# Reading a minibinder interface on a bacterial cofactor biosynthesis protein

The starting design is a 73-residue minibinder that rests a β-sheet and a helix against a mostly loop-built, arginine-rich surface. Its target is a bacterial dinitrogenase iron-molybdenum cofactor biosynthesis domain-containing protein. All structures and binding effects here are predictions from computer-generated interfaces, not measurements.

Target sequence: MRIAVPLLDEEIAPRFCSAKRVRLVDVEGGREVARSDLAWPRASIADRLMTLSQLGVTVLLCGGLNRRYRPLAERLGLRVEWRLVGPADAQVASFVAGRPLVRLEVRACPGQAHAHAHHHPGPPPGRERP

Starting binder: MKIEGNEEELKIEFDDGNILNVYIERLGEDLFLVDYDMKYKGKRKLAAYLMKKSDLEKIEEVSKEIYKELINQ

The binder's fifth strand runs along target residues 104 to 110, with Ala48 and Leu50 hydrogen bonding backbone to backbone. Binder Glu8, Glu25 and Asp35 meet target arginines, while the helix lies against target Cys109 and Pro110. Each variant is built on the best design so far, the working design, and compared with it.

## 1. Asp15Ala

Binder Asp15 sits in a loop and has no steady contact with the target. In summary, predicted binding is about unchanged. Alanine makes no steady contact either, so the lost charge probably matters little here. The starting sequence remains the working design.

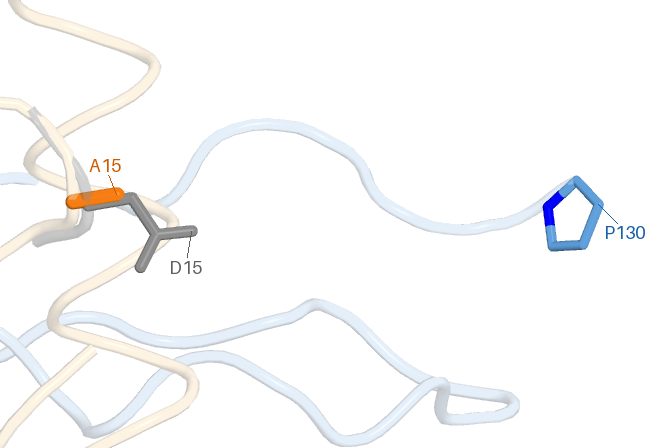
Asp15Ala with target Pro130, showing the old side chain in gray, the new one in orange and target residues in blue. The close-ups each come from a single predicted structure, whose polar contacts are dashed; a bond that most other predictions lack is treated as absent in the text.

## 2. Tyr49Phe

Binder Tyr49, on the fifth strand, lies against target Arg107 and Pro110. Removing its hydroxyl improves predicted affinity, and Phe49 is carried forward.

The ring keeps its partners and adds target Cys109. The pose shifts too: binder Ile66 replaces Val62 against Pro110, and binder Glu69 forms a salt bridge with Arg107. A wholly nonpolar ring may settle better against cysteine and proline, though the new helix contacts could share the credit.

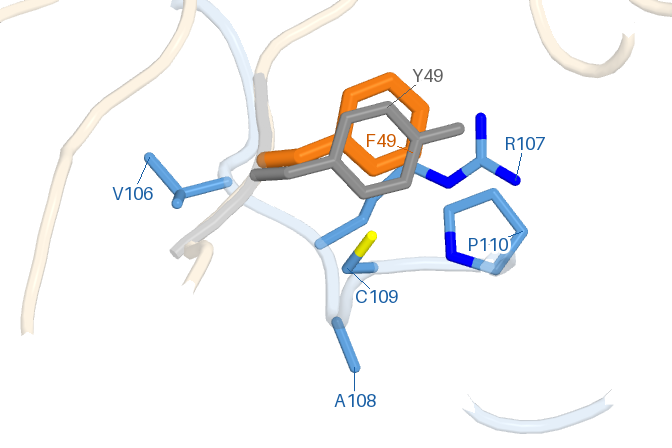
Tyr49Phe with target residues Val106 to Pro110, the old binder laid onto the new pose.

## 3. Asp37Tyr

In the working design, binder Asp37 on the fourth strand touches target Pro14. What tyrosine does to predicted binding is leave it about as is.

The ring reaches target Leu8 as well as Pro14, while binder Arg44 picks up Leu8 and Val62 meets target Cys109. These extra contacts bring no clear benefit, and Asp37 stays.

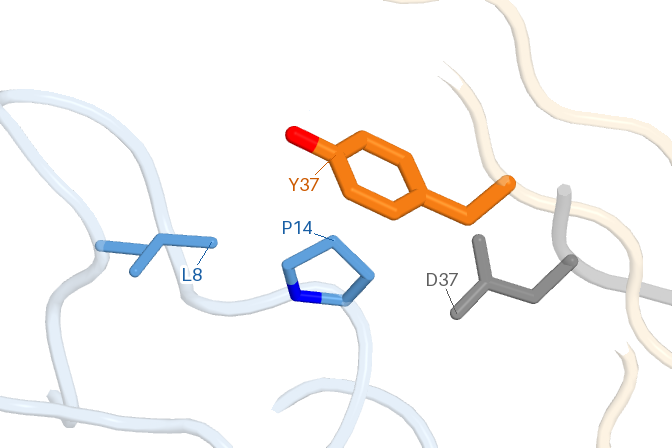
Asp37Tyr beside target Leu8 and Pro14.

## 4. Glu25Ile

Binder Glu25, on the third strand, rests against target Asn66 and Arg67 and hydrogen bonds to the Arg67 backbone. With isoleucine, computed binding heads sharply downward.

The variant has no reliable docked arrangement, so its contacts cannot be read. Isoleucine's side chain cannot hydrogen bond and brings no negative charge to this basic patch, which may explain the loss. Glu25 stays.

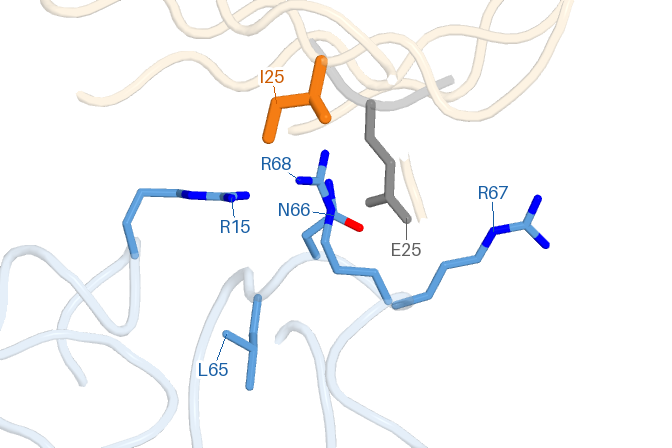
Glu25Ile with target Arg15 and Leu65 to Arg68, the variant laid onto the earlier design's pose.

## 5. Asn18Glu/Leu50Arg

Binder Asn18, on the third strand, has no lasting target contact. Binder Leu50 leans on target Val106 and pairs its backbone with Arg107 and Cys109. Together the substitutions improve predicted affinity, and both enter the working design.

Glu18 remains uninvolved. Arg50 preserves leucine's contacts and adds a hydrogen bond to the Val106 backbone, and binder Val62 now touches Cys109. Arginine's long stem can cover a nonpolar neighbor while its tip donates hydrogen bonds. That is a plausible source of the gain, but neither substitution is tested alone.

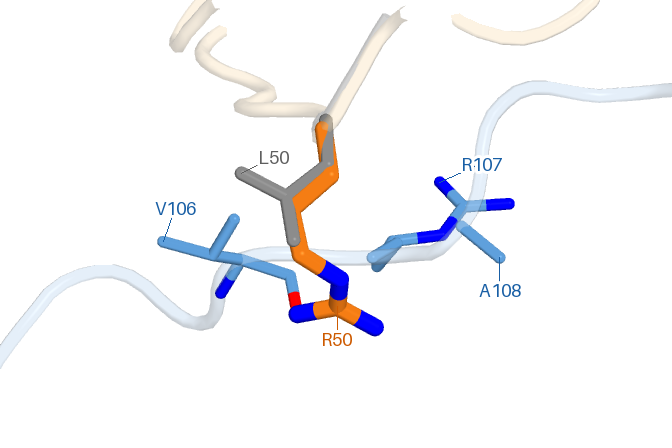
Leu50Arg with target Val106, Arg107 and Ala108.

## 6. Tyr23Ile/Phe49Ile

Binder Tyr23, on the third strand, lies against target Arg15, and binder Phe49 covers target Arg107, Cys109 and Pro110. Replacing both rings is predicted to weaken binding greatly.

Ile23 still touches Arg15, but Ile49 misses Pro110. The Arg15 salt bridge passes from binder Asp35 to Asp37, binder Asn21 meets Arg15, and Glu25 pairs with target Arg67. Branched side chains may be poor stand-ins for flat rings, although the blame cannot be divided. Neither substitution is kept.

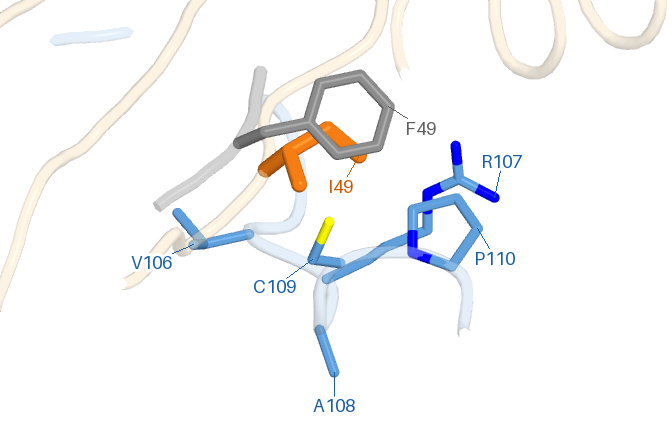
Phe49Ile with target residues Val106 to Pro110.

## 7. Leu33Lys/Leu46Asn

Binder Leu33, on the fourth strand, contacts target Arg83 and Val106, while Leu46 on the fifth contacts target Pro14 and Leu104. The predicted direction for binding is steeply down.

Lys33 keeps Val106 but loses Arg83 and brings positive charge close to target Arg15. Asn46 retains only Leu104. Charge repulsion and reduced nonpolar contact could both contribute, and both leucines stay.

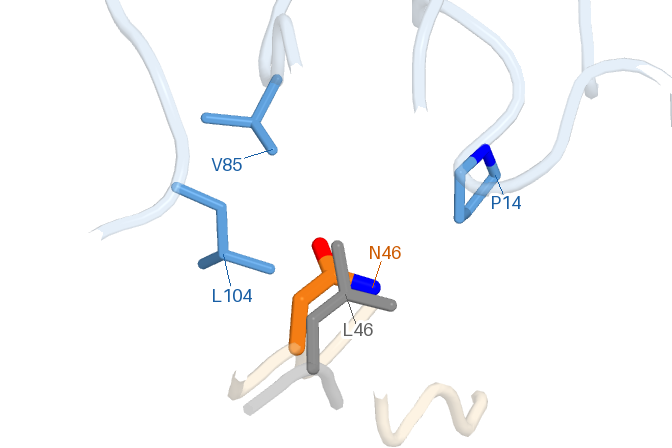
Leu46Asn with target Pro14, Val85 and Leu104.

## 8. Glu8Ile

Binder Glu8 forms a salt bridge from its loop to target Arg68. Isoleucine here greatly weakens predicted affinity.

No dependable pose emerges. The salt bridge may be an important anchor, or a β-branched hydrophobic residue may suit the binder's loop poorly. The working design keeps Glu8.

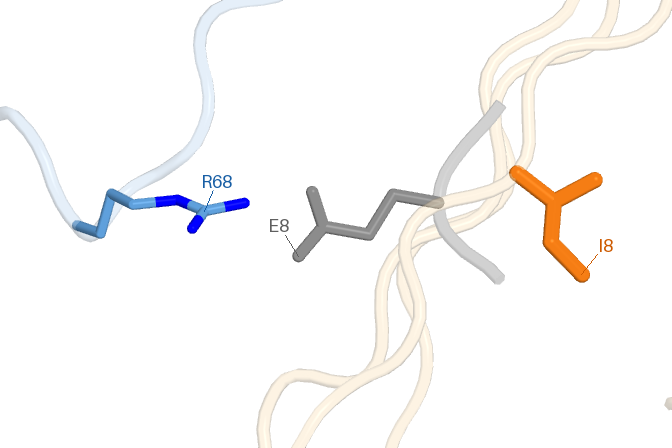
Glu8Ile with target Arg68, the variant laid onto the earlier design's pose.

## 9. Phe49Thr/Arg50Leu

Binder Phe49 spans target Arg107, Cys109 and Pro110, while Arg50 touches Val106 and hydrogen bonds along the target backbone. What this pair does to modelled binding is weaken it severely.

Thr49 hydrogen bonds to the Arg107 and Cys109 backbone but loses the ring's packing. Leu50 keeps only its contact with Val106. Binder Glu25 gains a salt bridge to target Arg67 and Val62 touches Pro110, without rescuing the variant. Leucine paired with the target backbone in earlier designs, so threonine may be what disturbs the strand. Both substitutions are dropped.

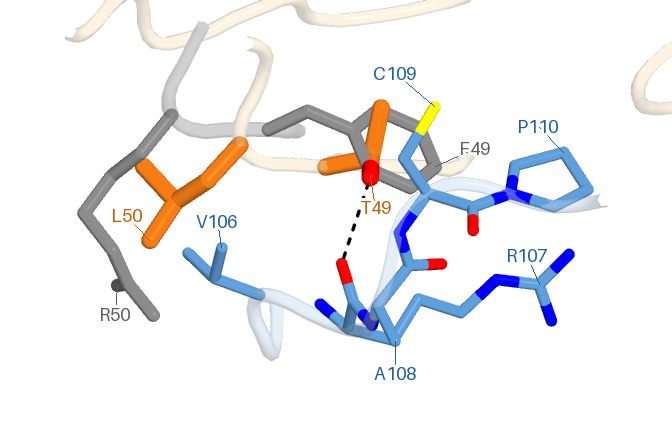
Phe49Thr/Arg50Leu with target residues Val106 to Pro110.

## 10. Ala47Ile/Ala48Gln

On the binder's fifth strand, Ala47 only grazes target Leu104. Ala48 nestles against Leu104 and Val106 and shares a backbone hydrogen bond with Arg107. Predicted binding falls a long way.

The complex has no trustworthy pose. Larger side chains might crowd the strand pairing or disturb the binder's own packing, and either substitution could be responsible. Both alanines remain.

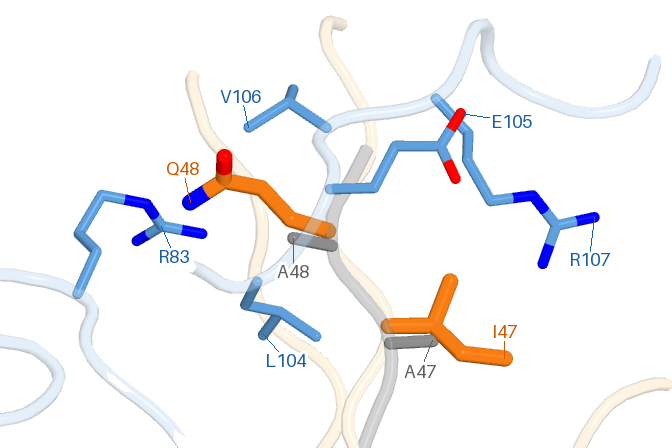
Ala47Ile/Ala48Gln with target Arg83 and Leu104 to Arg107, the variant laid onto the earlier design's pose.

## 11. Phe49Thr

Here the binder's ring against target Arg107, Cys109 and Pro110 is replaced with Arg50 left in place. Phe49Thr alone greatly weakens predicted affinity.

Threonine hydrogen bonds to the backbone of Arg107, Ala108 and Cys109, while binder Arg50 loses its bonds to Val106 and Cys109. The new polar contacts apparently cannot repay the lost packing and disrupted pairing. This substitution could by itself account for variant 9, and Phe49 stays.

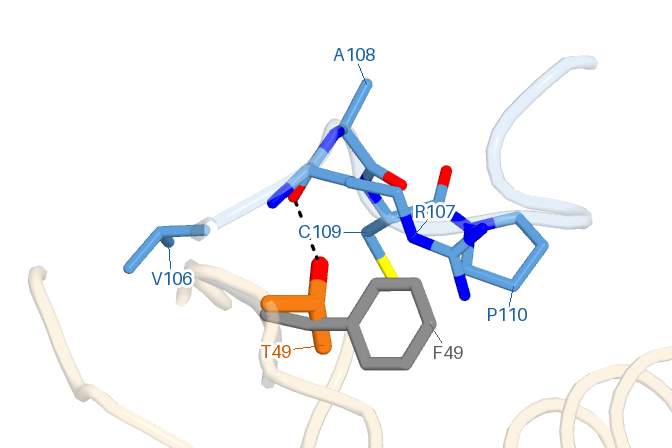
Phe49Thr with target residues Val106 to Pro110.

## 12. Asp35Trp

Binder Asp35, on the fourth strand, forms salt bridges with target Arg15 and Arg83. What tryptophan is expected to do to binding is weaken it drastically.

The indole touches target Pro14, Gly64, Arg83 and Leu104, but the salt bridges are gone. A site flanked by arginines seems to need charge compensation more than added bulk. Asp35 is retained.

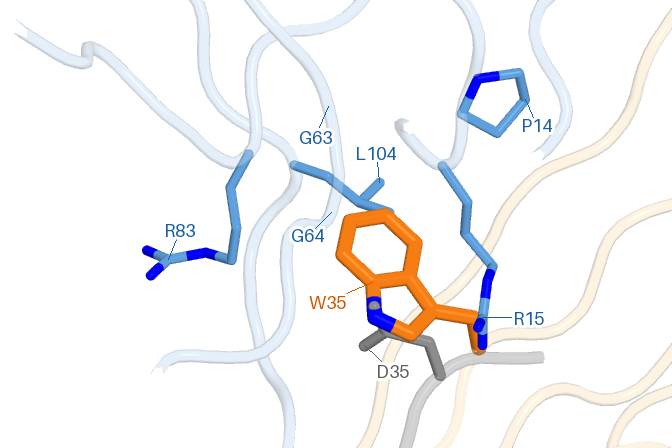
Asp35Trp among target Pro14, Arg15, Gly63, Gly64, Arg83 and Leu104.

## 13. Leu27Val/Ala48Gln

Binder Leu27, on the third strand, now only brushes target Arg67. Binder Ala48 sits against target Leu104 and Val106, its backbone bonded to Arg107. Computed binding moves strongly downward.

Both positions keep their contacts, but the pose shifts. Binder Arg44 loses target Pro14, Leu46 loses Leu104, and Phe49 loses Cys109. In exchange, binder Glu25 pairs with target Arg83, and Arg50 leans on Arg107 and Ala108. Glutamine may be forcing the strand out of position, consistent with variant 10, though it is never isolated. Neither substitution is kept.

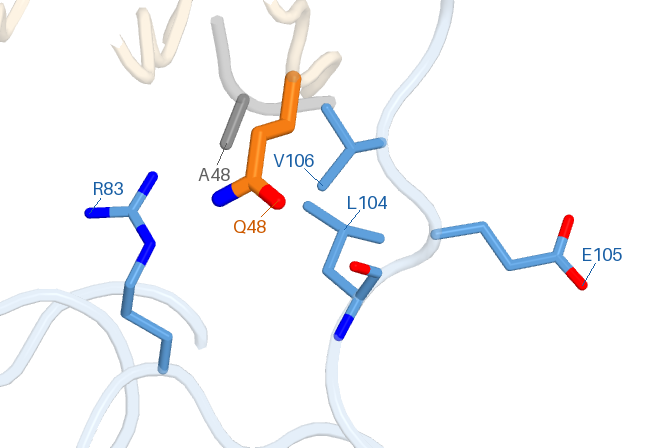
Ala48Gln with target Arg83, Leu104, Glu105 and Val106.

## 14. Leu46Tyr

Binder Leu46 contacts the nonpolar target residues Pro14 and Leu104. Tyrosine in its place greatly weakens predicted affinity.

Tyr46 touches the same partners, the pose shifts, and binder Glu25 gains a salt bridge with target Arg67. The contacts alone do not explain the loss, although the shift suggests that the ring fits awkwardly. Leu46 stays.

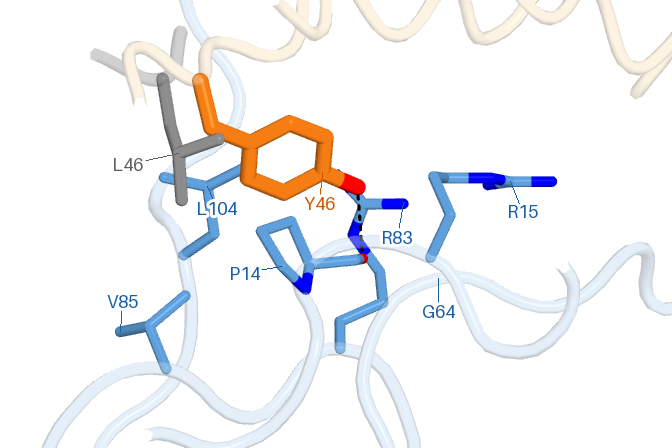
Leu46Tyr with target Pro14, Arg15, Gly64, Arg83, Val85 and Leu104.

## 15. Lys58Arg

Lys58, in the binder's helix, makes only glancing contact with target Gln112. What arginine does to predicted binding is essentially nothing.

Arg58 just skims target Gly111, and binder Glu25 again pairs with target Arg67. A swap that preserves charge at the rim probably changes little, and the working design keeps lysine.

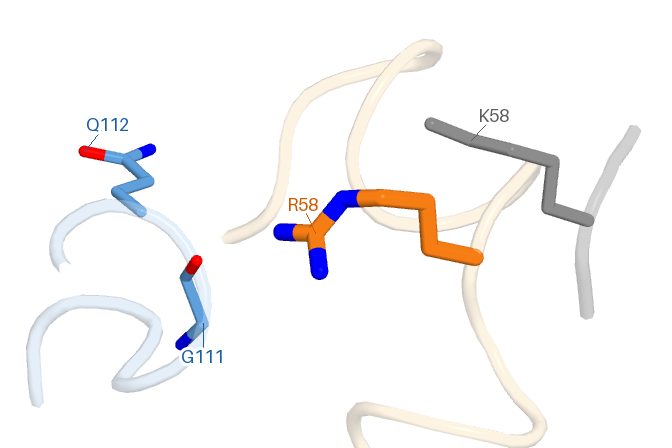
Lys58Arg near target Gly111 and Gln112.

## 16. Tyr23Phe

Binder Tyr23 rests against target Arg15. With its hydroxyl removed, predicted binding holds roughly level.

Phenylalanine keeps the contact, as expected if the ring does the work against the arginine. The hydroxyl appears dispensable, but removing it offers no clear gain, so Tyr23 remains.

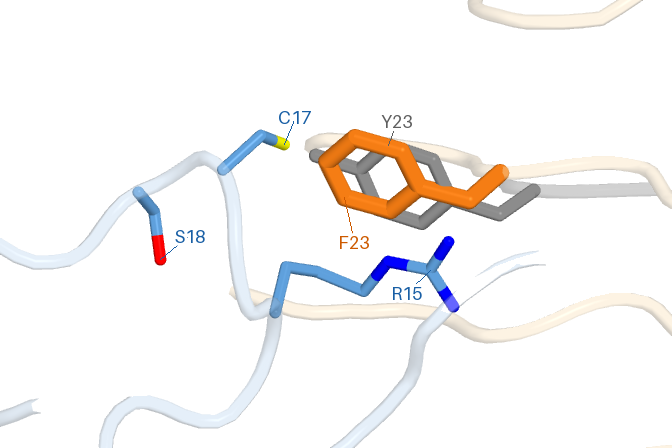
Tyr23Phe with target Arg15, Cys17 and Ser18.

## 17. Glu25Leu/Phe49Tyr

Binder Glu25 contacts target Asn66 and Arg67 and bonds to the latter's backbone, while binder Phe49 touches target Arg107, Cys109 and Pro110. This combination severely weakens predicted affinity.

The pose shifts, with Leu25 moving to target Arg15, Gly64 and Leu65, and Tyr49 losing Cys109. Binder Arg26 lies against target Arg67 and pairs backbones with it, bringing like charges together. Binder Leu33 loses target Arg83 and Val106, and Asp35 loses its Arg83 salt bridge. Both substitutions probably cost something, since one reverses variant 2 and the other echoes variant 4. Neither is adopted.

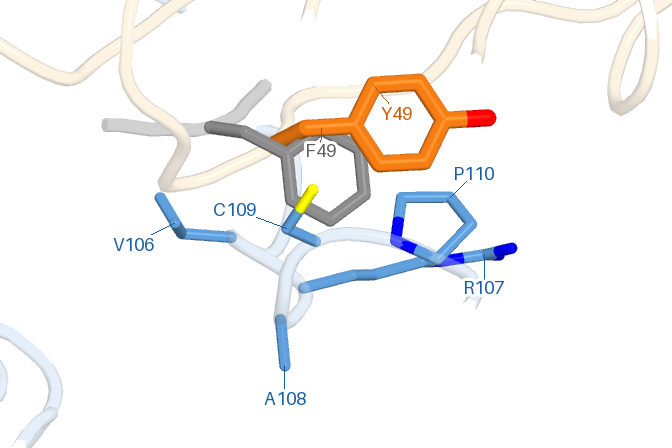
Phe49Tyr with target residues Val106 to Pro110.

## 18. Ala48Tyr/Ile66Asp

Binder Ala48 fits against target Leu104 and Val106 while pairing with the Arg107 backbone, and Ile66 in the binder's helix touches target Pro110. These substitutions are predicted to weaken binding greatly.

No convincing pose is found. Tyrosine may overfill the space at 48, and aspartate puts charge where there was a nonpolar contact, but the effects cannot be separated. Both are discarded.

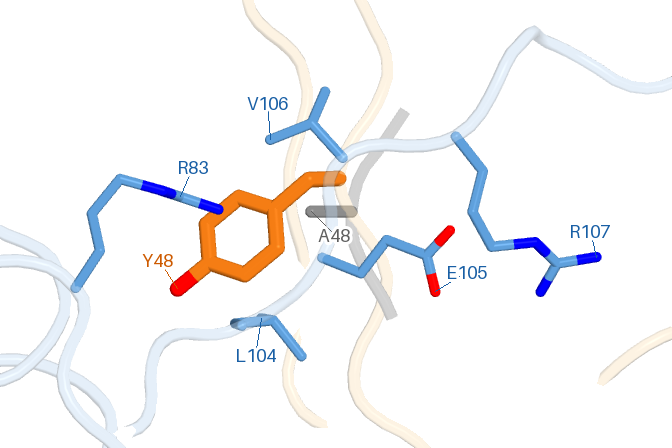
Ala48Tyr with target Arg83 and Leu104 to Arg107, the variant laid onto the earlier design's pose.

## The resulting design and what the target favors

The best design overall is variant 5, carrying Asn18Glu/Tyr49Phe/Leu50Arg. It is predicted to bind far better than the start, and its interface is modelled with confidence.

Final binder: MKIEGNEEELKIEFDDGEILNVYIERLGEDLFLVDYDMKYKGKRKLAAFRMKKSDLEKIEEVSKEIYKELINQ

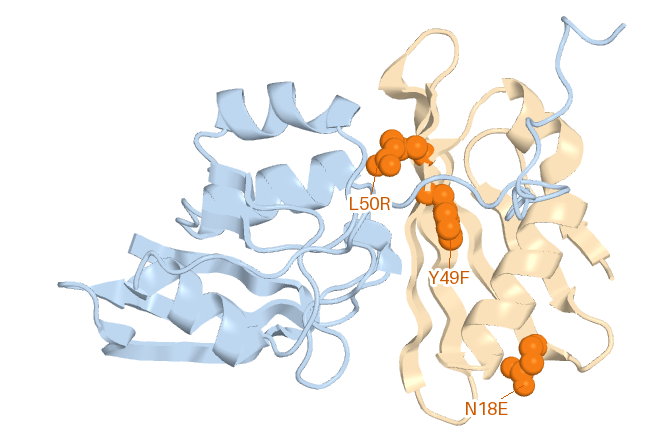
The whole final complex, with the target pale blue, the binder pale orange and side chains that differ from the start as orange spheres.

The predictions favor a binder strand paired with the backbone of target Arg107 and Cys109. Along it, they prefer leucine at 46 against target Pro14 and Leu104, and phenylalanine at 49 against Cys109 and Pro110. A small residue at 48 and arginine at 50 also look favorable, though that evidence comes from paired substitutions. In the final model, binder Met51, Asp55, Val62, Ile66 and Glu69 add contacts around the same target segment.

On the basic side of the site, the predictions favor acids: binder Glu8 for target Arg68, Glu25 for the Arg67 backbone, and Asp35 for Arg15 and Arg83. Either tyrosine or phenylalanine serves at binder position 23, leucine looks safer than lysine at 33, and positions 15, 37 and 58 tolerate the substitutions tried.

The predictions argue against trading those three acids for hydrophobic residues, adding bulk at 46 or 48, giving up the ring at 49, or crowding target Arg15 or Arg67 with positive charge.